Computed sequence changes in a nanobody against a DUF1149 family protein

The target is a DUF1149 family protein from Enterococcus faecium, and the sequence used here may be one domain of it. The binder is a nanobody, a single antibody domain that reaches its target mainly through three loops, CDR1, CDR2 and CDR3. All structures and outcomes below are computed predictions, and nothing here has been measured in a laboratory.

Target sequence: MKVIREKIQVEEFSYFKISYSDGEETILSLTLKKNHEDFYELYLHVYLILENCQFVGTMSQRFSLQAENPTEERQLIYQEISFSLINELLKSFFKLIKCLVYEITEITFDEPGIKLSFIFE

Starting binder sequence: QVQLQESGGGLVQPGGSLRLSCAASGSLSSLSAVGWYRQVPGKERELVATILPGGILYFADSARGRFTISRGNAKNTVYLQMNNLKPEDTAVYYCWSYDQGRGGLETWGQGTQVTVSS

A model of the two together, with the target as the first chain:
Amino acid sequence: MKVIREKIQVEEFSYFKISYSDGEETILSLTLKKNHEDFYELYLHVYLILENCQFVGTMSQRFSLQAENPTEERQLIYQEISFSLINELLKSFFKLIKCLVYEITEITFDEPGIKLSFIFE
Amino acid sequence: QVQLQESGGGLVQPGGSLRLSCAASGSLSSLSAVGWYRQVPGKERELVATILPGGILYFADSARGRFTISRGNAKNTVYLQMNNLKPEDTAVYYCWSYDQGRGGLETWGQGTQVTVSS
């Protein structure tokens, strides 16, 4: 079974300076949407709380499944998305978030940007 | 080995709320996902919400915005808060865990009935 991935789309990614964190926690959430046949969209919703700023956004990644033999073609209708695939797609989102956060905070605060670290790297 | 037990199901009117609880007996590894599926009779079980490793939340499109999922302080209990319930939310709700560190071992609870009816 072959996975065809497209580039990540940034639907929205907003930056806000804040003077304090009001006990709010960072929330990252995923939504998987199936559009027609084997076409899927994975949405990452970002609410990232840092010491002096926050980021709010949505990113998406389109992918499809392609059978490599006739047996797989017959099974495509019932193919469920494995957590292994979700984890790989999630790593791509993390790479992009780390880049965006580093660059935006470097420009905004005129000092080395904030380097994020995610548990699953 | 983990055992899962649900509670909190019941009968509720459209627009109402319910909170489901799932108690885990045993340790969930840091590589475990834990969450909720639901099943309408005659249909396959479908994902509702999951807490992935690292605390990342995963929602079915139909649940996003209406449902929230959380862990208790001791991390042995998982809650599903369901708001603005609709008749199509009527199903048996199953607590579920997936241990990627143990080759993808799945564990299911016995299920709790949620009925949304006027």

Numbering runs sequentially along each chain, so it may differ from standard antibody schemes.

The target's site combines a strand, around Leu28 to Lys34, with a neighboring helical stretch that carries Phe83, Ile86, Asn87, Leu90 and Phe94. Phe120, near the end of the chain, adds another greasy surface. In the starting model, CDR2 of the binder lies along the strand: Leu57 and Phe59 make backbone hydrogen bonds to it, while Ile56 reaches Leu28, Leu30, Phe94 and Phe120. Binder residues Ala33, Leu52, Trp96 and Tyr98 all touch target Phe83, and Gln100 hydrogen-bonds to target Asn87. Binder Glu44 sits near target Glu80, a pairing of like charges.

Each round applies one or more replacements to the reference, meaning the best design so far. A replacement is kept only if the new design is predicted to beat that reference.

Round 1. With F59D, the binder likely ranks below the reference in predicted binding, so Phe59 stays. This CDR2 residue rests against target Ser29 and makes a backbone hydrogen bond to Leu30. For Asp59, the model offers no placement that can be trusted. A plausible reason is the loss of the large aromatic ring, since aspartate is small and charged.

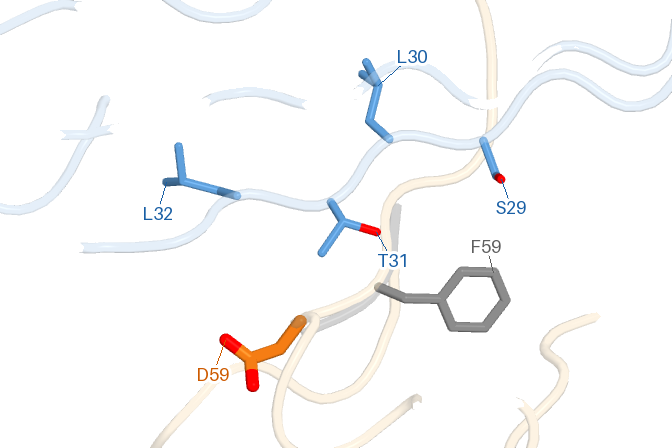
F59D at the binder's CDR2, with the old side chain in gray, the new one in orange and target residues Ser29, Leu30, Thr31 and Leu32 in blue, the variant being laid onto the earlier pose. Here and below, any dashes link polar atoms that lie close in one sampled model; the description keeps to bonds found in a majority of the models.

Round 2. With P53E, G55P, L57F and Y58S together, the binder may well bind the target less avidly, by prediction, and none of the four is carried forward. In the reference, Pro53 touches target Phe120, Gly55 comes near Leu28, Leu57 pairs with the strand through its backbone and lies on Ser29, and Tyr58 covers Leu30 and Leu32. The model is unsure where all four new residues go. Glu53 and Ser58 put polar groups where greasy contacts had been, which may contribute, but the round cannot say which replacement matters most.

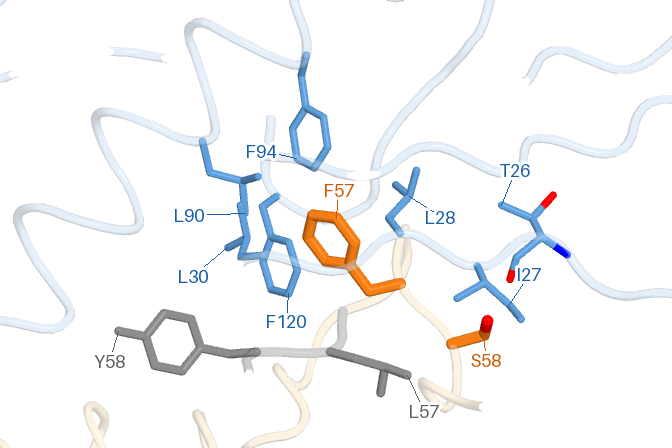
L57F and Y58S laid onto the earlier pose, near target residues Leu28, Leu30, Leu90, Phe94 and Phe120.

Round 3. Against the target, the form carrying G54T, F59L, Y98W and Q100L is predicted to perform worse than the reference, which remains unchanged. Before the change, Gly54 lies close to target Ile119 and Phe120, Phe59 holds the strand at Ser29 and Leu30, Tyr98 touches Phe83, and Gln100 hydrogen-bonds to Asn87. None of the replacements has a dependable modelled position. Leucine cannot make the side-chain hydrogen bond that glutamine can, which may be part of the cost, though the four effects cannot be separated.

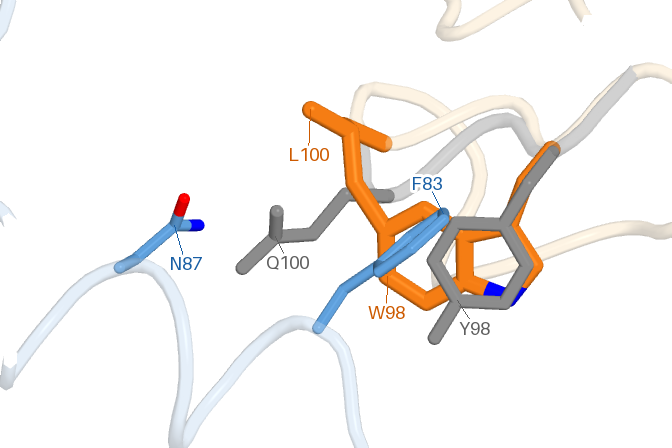
Y98W and Q100L in CDR3 laid onto the earlier pose, facing target residues Phe83 and Asn87.

Round 4. With A33T and L57F, the binder likely ranks below the reference in predicted binding, and both positions keep their original residues. Ala33, in CDR1, touches target Phe83. Leu57, in CDR2, makes backbone hydrogen bonds to Leu28 and Leu30 and rests on Ser29. Neither Thr33 nor Phe57 settles into a reliable position. Both new side chains are larger than the old ones, so crowding is possible, but the pair is not tested separately.

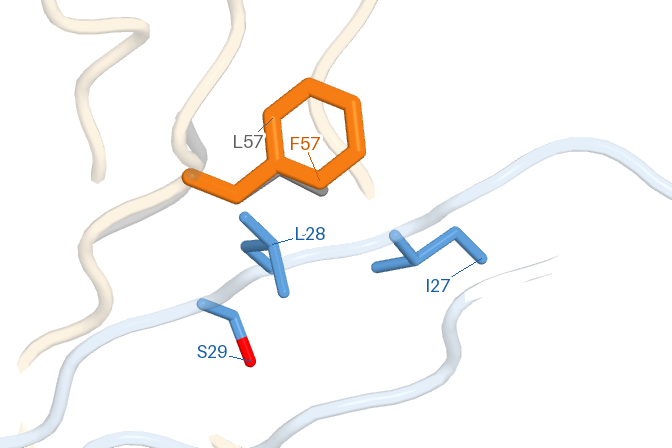
L57F in CDR2, beside target residues Ile27, Leu28 and Ser29.

Round 5. With Y58V, the binder may well bind the target more avidly, by prediction, and Val58 enters the reference. Tyr58 covers target Leu30 and Leu32, whereas Val58 keeps only Leu30. Elsewhere, binder Arg64 gains a hydrogen bond to Ser29, while Leu57 loses its contact with that same serine. The contact list alone does not explain the gain. It does suggest that a smaller, fully nonpolar side chain is enough beside Leu30.

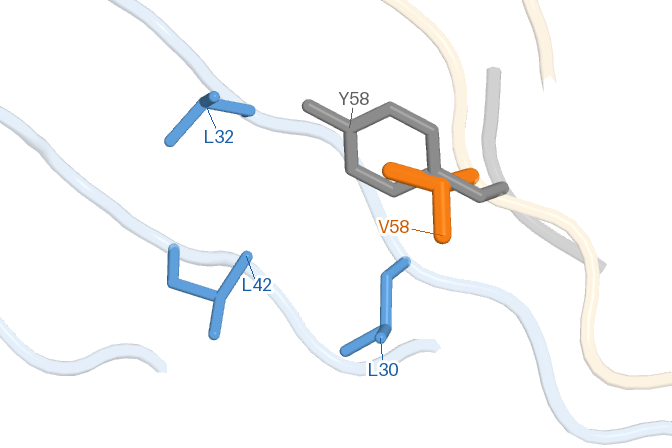
Y58V in CDR2, near target residues Leu30, Leu32 and Leu42.

Round 6. Against the target, the I56M form is predicted to perform worse than the reference, so Ile56 is retained. Ile56 touches target Leu28, Leu30 and Phe120. Met56 keeps the two leucines, loses Phe120, and picks up Leu90 and Phe94. Both side chains are greasy and the new one has no shortage of partners, so the contacts give no clear reason for the decline.

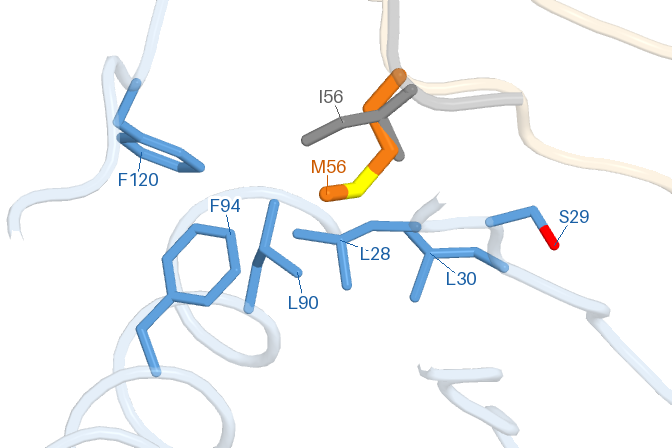
I56M in CDR2, surrounded by target residues Leu28, Leu30, Leu90, Phe94 and Phe120.

Round 7. With T50L and G54A, the binder likely ranks above the reference in predicted binding, and both replacements are carried forward. Thr50 has no lasting contact with the target, while Leu50 comes just within reach of Ile86. Residue 54 stays at the fringe of Phe120 before and after. Other parts of the binder shift too: Glu44 now touches Tyr78, Trp108 touches Glu80, and Glu106 comes near Glu80 as a like charge, while Ile56 loses Leu30. Extra greasy surface at position 50 may help, but this round does not divide the credit.

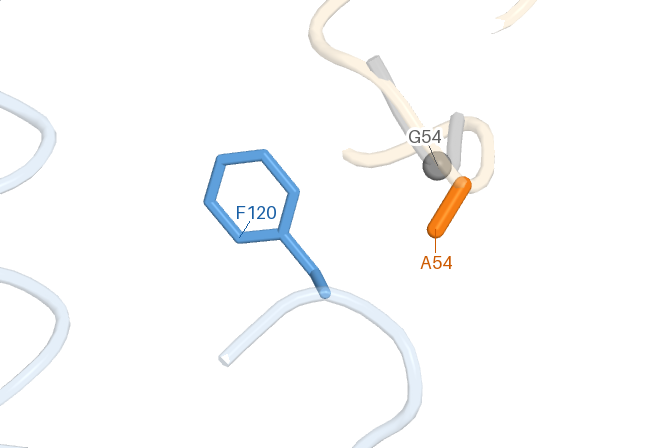
G54A in CDR2, next to target residue Phe120.

Round 8. With P53I, L57A, F59A and Y98M, the binder may well bind the target far less avidly, by prediction, and the reference stands. Here Pro53 touches target Phe83 and Phe120, Leu57 makes a backbone hydrogen bond to Leu30, Phe59 makes them to Leu30 and Leu32, and Tyr98 touches Phe83. The model cannot place any of the four new side chains with confidence. Two aromatic rings vanish at once, a likely but unproven contributor to the large drop.

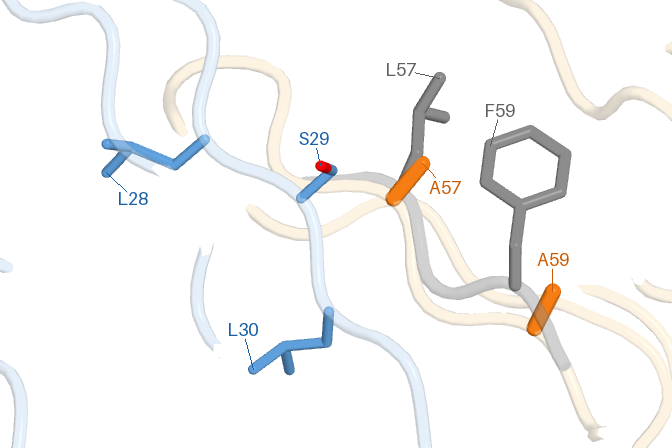
L57A and F59A in CDR2, along target residues Leu28, Ser29 and Leu30.

Round 9. Against the target, the Y98D form is predicted to perform far worse than the reference, so Tyr98 remains in place. Tyr98 touches target Phe83, but Asp98 finds no lasting partner and the whole binder shifts. Tyr37 loses Glu80, and Glu44 loses both its salt bridge to Lys34 and its contact with Tyr78. In this setting, a small charged residue appears unable to replace the aromatic contact with Phe83.

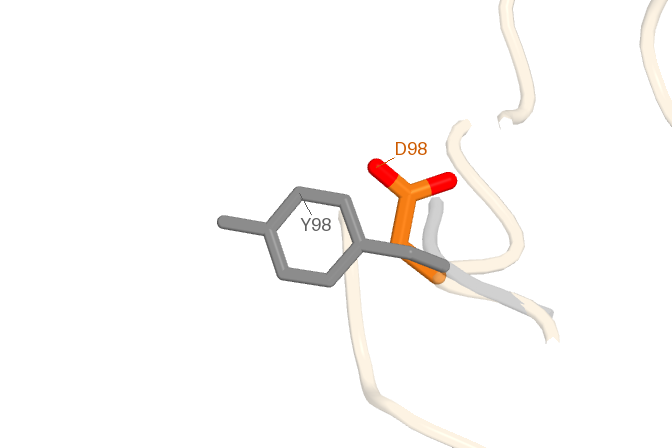
Y98D in CDR3, with the old binder laid onto the new pose and no target residue close enough to be drawn.

Round 10. With L50T, the binder likely ranks far below the reference in predicted binding, and Leu50 is kept. This isolates one half of the pair from round 7: with Ala54 still present, removing Leu50 is costly. Thr50 loses the slight contact with target Ile86, and the contacts of Tyr37 and Trp108 with Glu80 disappear, as does the nearby like charge between Glu106 and Glu80. Threonine is smaller and more polar than leucine, which may matter, though so slight a contact hardly accounts for so large a drop.

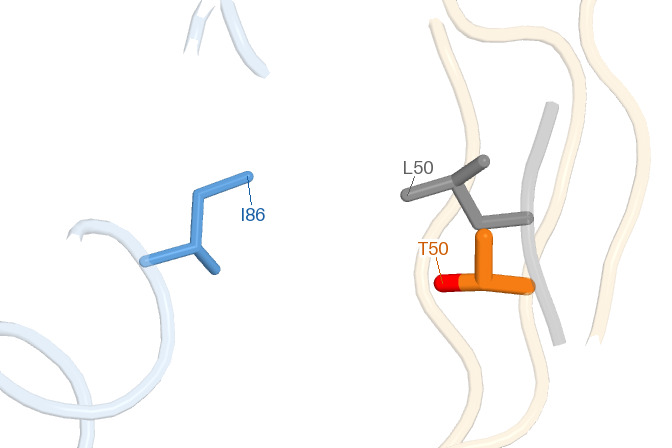
L50T in CDR2, near target residue Ile86.

Round 11. With L52Y and V58P, the binder may well bind the target far less avidly, by prediction, and neither replacement is adopted. Leu52 touches target Phe83, and Val58 touches Leu30 and Ile86. Both new residues are left without a credible modelled position. Tyrosine is bulkier than leucine and could crowd the site, but Pro58 might equally be responsible.

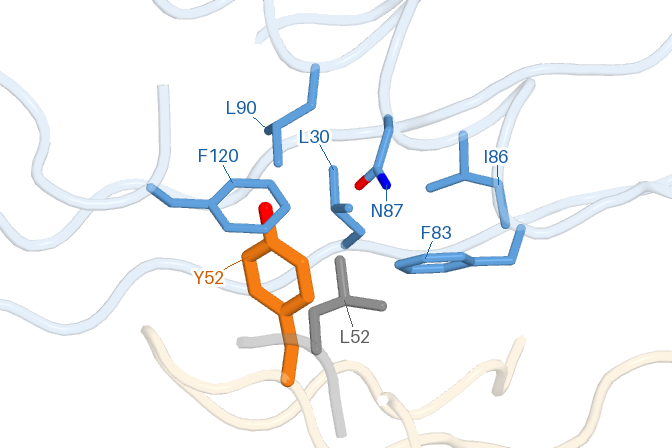
L52Y in CDR2 laid onto the earlier pose, with target residues Leu30, Phe83, Ile86, Asn87, Leu90 and Phe120.

Round 12. Against the target, the form with P53L, L57Q, W96M and Y98M is predicted to perform far worse than the reference, which is left as it was. Pro53 touches target Phe83 and Phe120, Leu57 makes its backbone hydrogen bond to Leu30, and Trp96 and Tyr98 both touch Phe83. The modelled positions of all four replacements are too uncertain to interpret. Exchanging two aromatic residues for methionine may weaken the grip on Phe83, but the other two changes cannot be excluded.

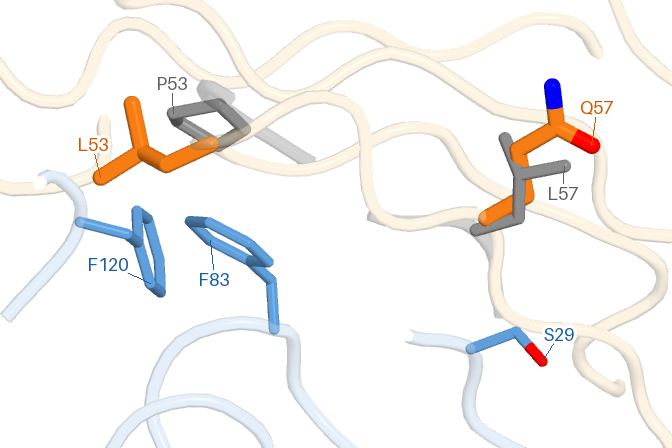
P53L and L57Q in CDR2 laid onto the earlier pose, near target residues Ser29, Phe83 and Phe120.

Round 13. With I56A, the binder likely ranks far below the reference in predicted binding, so Ile56 stays once more. Ile56 touches target Leu28 and Phe120, and the model gives Ala56 no secure place. Because this is a single replacement, the drop belongs to position 56. The probable reason is size: alanine offers much less greasy surface.

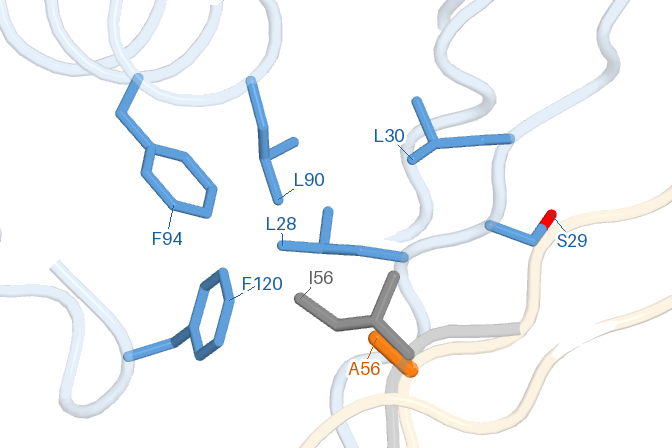
I56A in CDR2 laid onto the earlier pose, among target residues Leu28, Leu30, Leu90, Phe94 and Phe120.

Round 14. With L57E, the binder may well bind the target more avidly, by prediction, and Glu57 joins the reference. Both Leu57 and Glu57 make a backbone hydrogen bond to target Leu30, and no side-chain contact is seen for either. The contacts therefore do not explain the gain. They do show that this strand pairing can survive a change from a greasy side chain to a charged one.

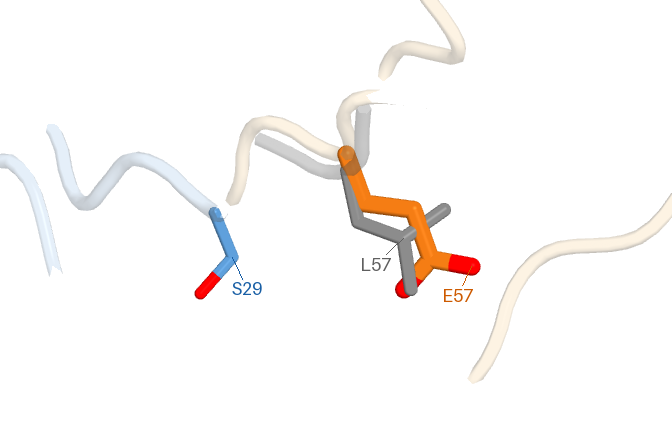
L57E in CDR2, near target residue Ser29.

Round 15. Against the target, the form with L50T, W96N, Y98D and Q100L is predicted to perform better than the reference, and all four replacements are carried forward. Leu50 only grazes target Ile86, while Thr50 touches Phe83. Trp96 and Asn96 both touch Phe83. Tyr98 touches Phe83, whereas Asp98 also touches Ser84, hydrogen-bonds to its side chain, and hydrogen-bonds to the backbone of Phe83 and Ser84. Gln100 scarcely meets Asn87, but Leu100 rests on both Ser84 and Asn87. Tyr37 and Leu47 gain Phe83 as Leu52 and Pro53 lose it. L50T and Y98D each look far worse alone in earlier rounds, so their value seems to depend on their companions. The new hydrogen bonds of Asp98 are a likely contributor, not a proven cause.

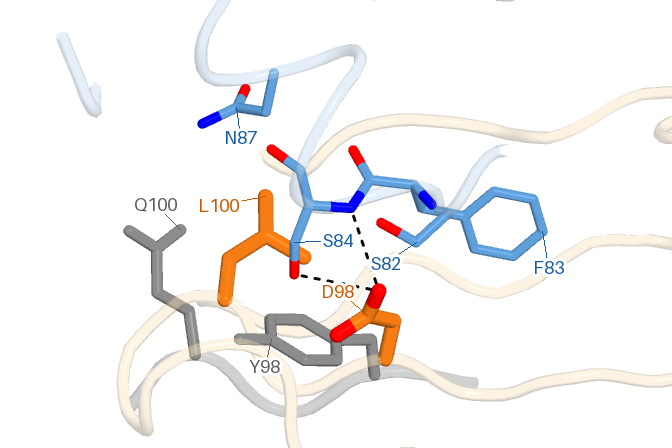
Y98D and Q100L in CDR3, facing target residues Phe83, Ser84 and Asn87.

Round 16. With V58R, the binder likely ranks far below the reference in predicted binding, and Val58 is retained. Val58 touches target Leu30 and Ile86, both greasy. Arg58 has no modelled position worth relying on. A long, charged side chain is probably a poor match for that nonpolar surface.

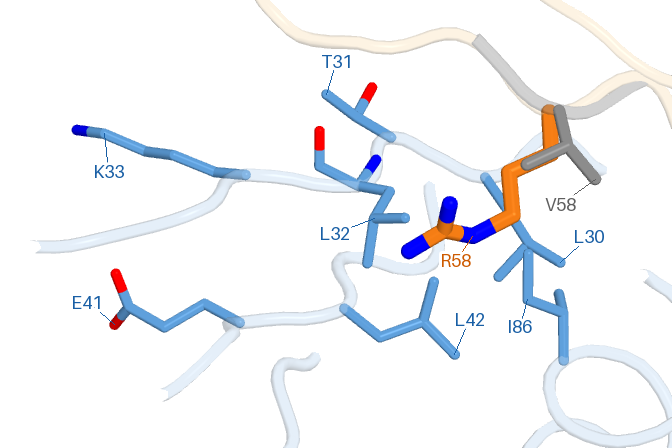
V58R in CDR2 laid onto the earlier pose, with target residues Leu30, Leu32, Lys33, Glu41 and Ile86.

The overall best is therefore the design from round 15, predicted to bind far better than the starting one. It differs from the start by Ala54, Glu57, Val58, Asn96, Asp98 and Leu100, while position 50 is threonine again.

Final binder sequence: QVQLQESGGGLVQPGGSLRLSCAASGSLSSLSAVGWYRQVPGKERELVATILPAGIEVFADSARGRFTISRGNAKNTVYLQMNNLKPEDTAVYYCNSDDLGRGGLETWGQGTQVTVSS

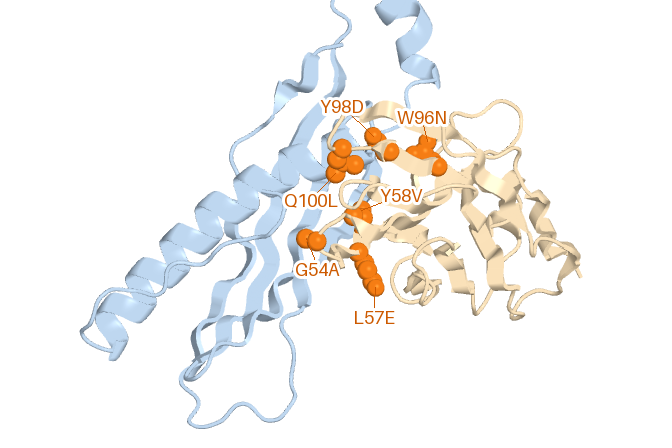
The whole final complex, with the target in pale blue, the binder in pale orange and the side chains that differ from the start as orange spheres.

What this target wants from a binder, as far as the predictions go, is a greasy CDR2 lying along its strand and a CDR3 matched to the start of its helix. Position 56 gives the clearest lesson. Isoleucine, set among Leu28, Leu30 and Phe94, is favored over methionine and strongly over alanine, each tested alone. At position 58, beside Leu30 and Ile86, the predictions favor compact, nonpolar valine over tyrosine and strongly disfavor arginine. Serine and proline also appear there only in losing designs, but always with other changes.

Position 59 is best left as phenylalanine. Aspartate alone is predicted to be worse, and leucine and alanine fail only in company. Position 57 needs its backbone pairing with Leu30, and glutamate is favored over leucine there. Phenylalanine, alanine and glutamine all belong to losing combinations, so their own effects remain open.

Around Phe83 and Ser84, residues 50, 96, 98 and 100 are best treated as a set. Threonine, asparagine, aspartate and leucine are favored together, with Asp98 supplying hydrogen bonds and Leu100 supplying contact. Moving Asp98 or Thr50 alone into the earlier background is strongly disfavored. The methionine replacements at 96 and 98 also sit in losing designs, without being isolated.

The predictions give no reason to disturb Ala33, Leu52 or Pro53, although every change tried there came with others. Ala54 is compatible with the best design, but its separate contribution is unknown. Finally, Glu44 forms a salt bridge with target Lys34 in the final model and is worth preserving, whereas Glu106 still lies near target Glu80. Easing that like-charge pairing is an untested idea, not a lesson from these rounds.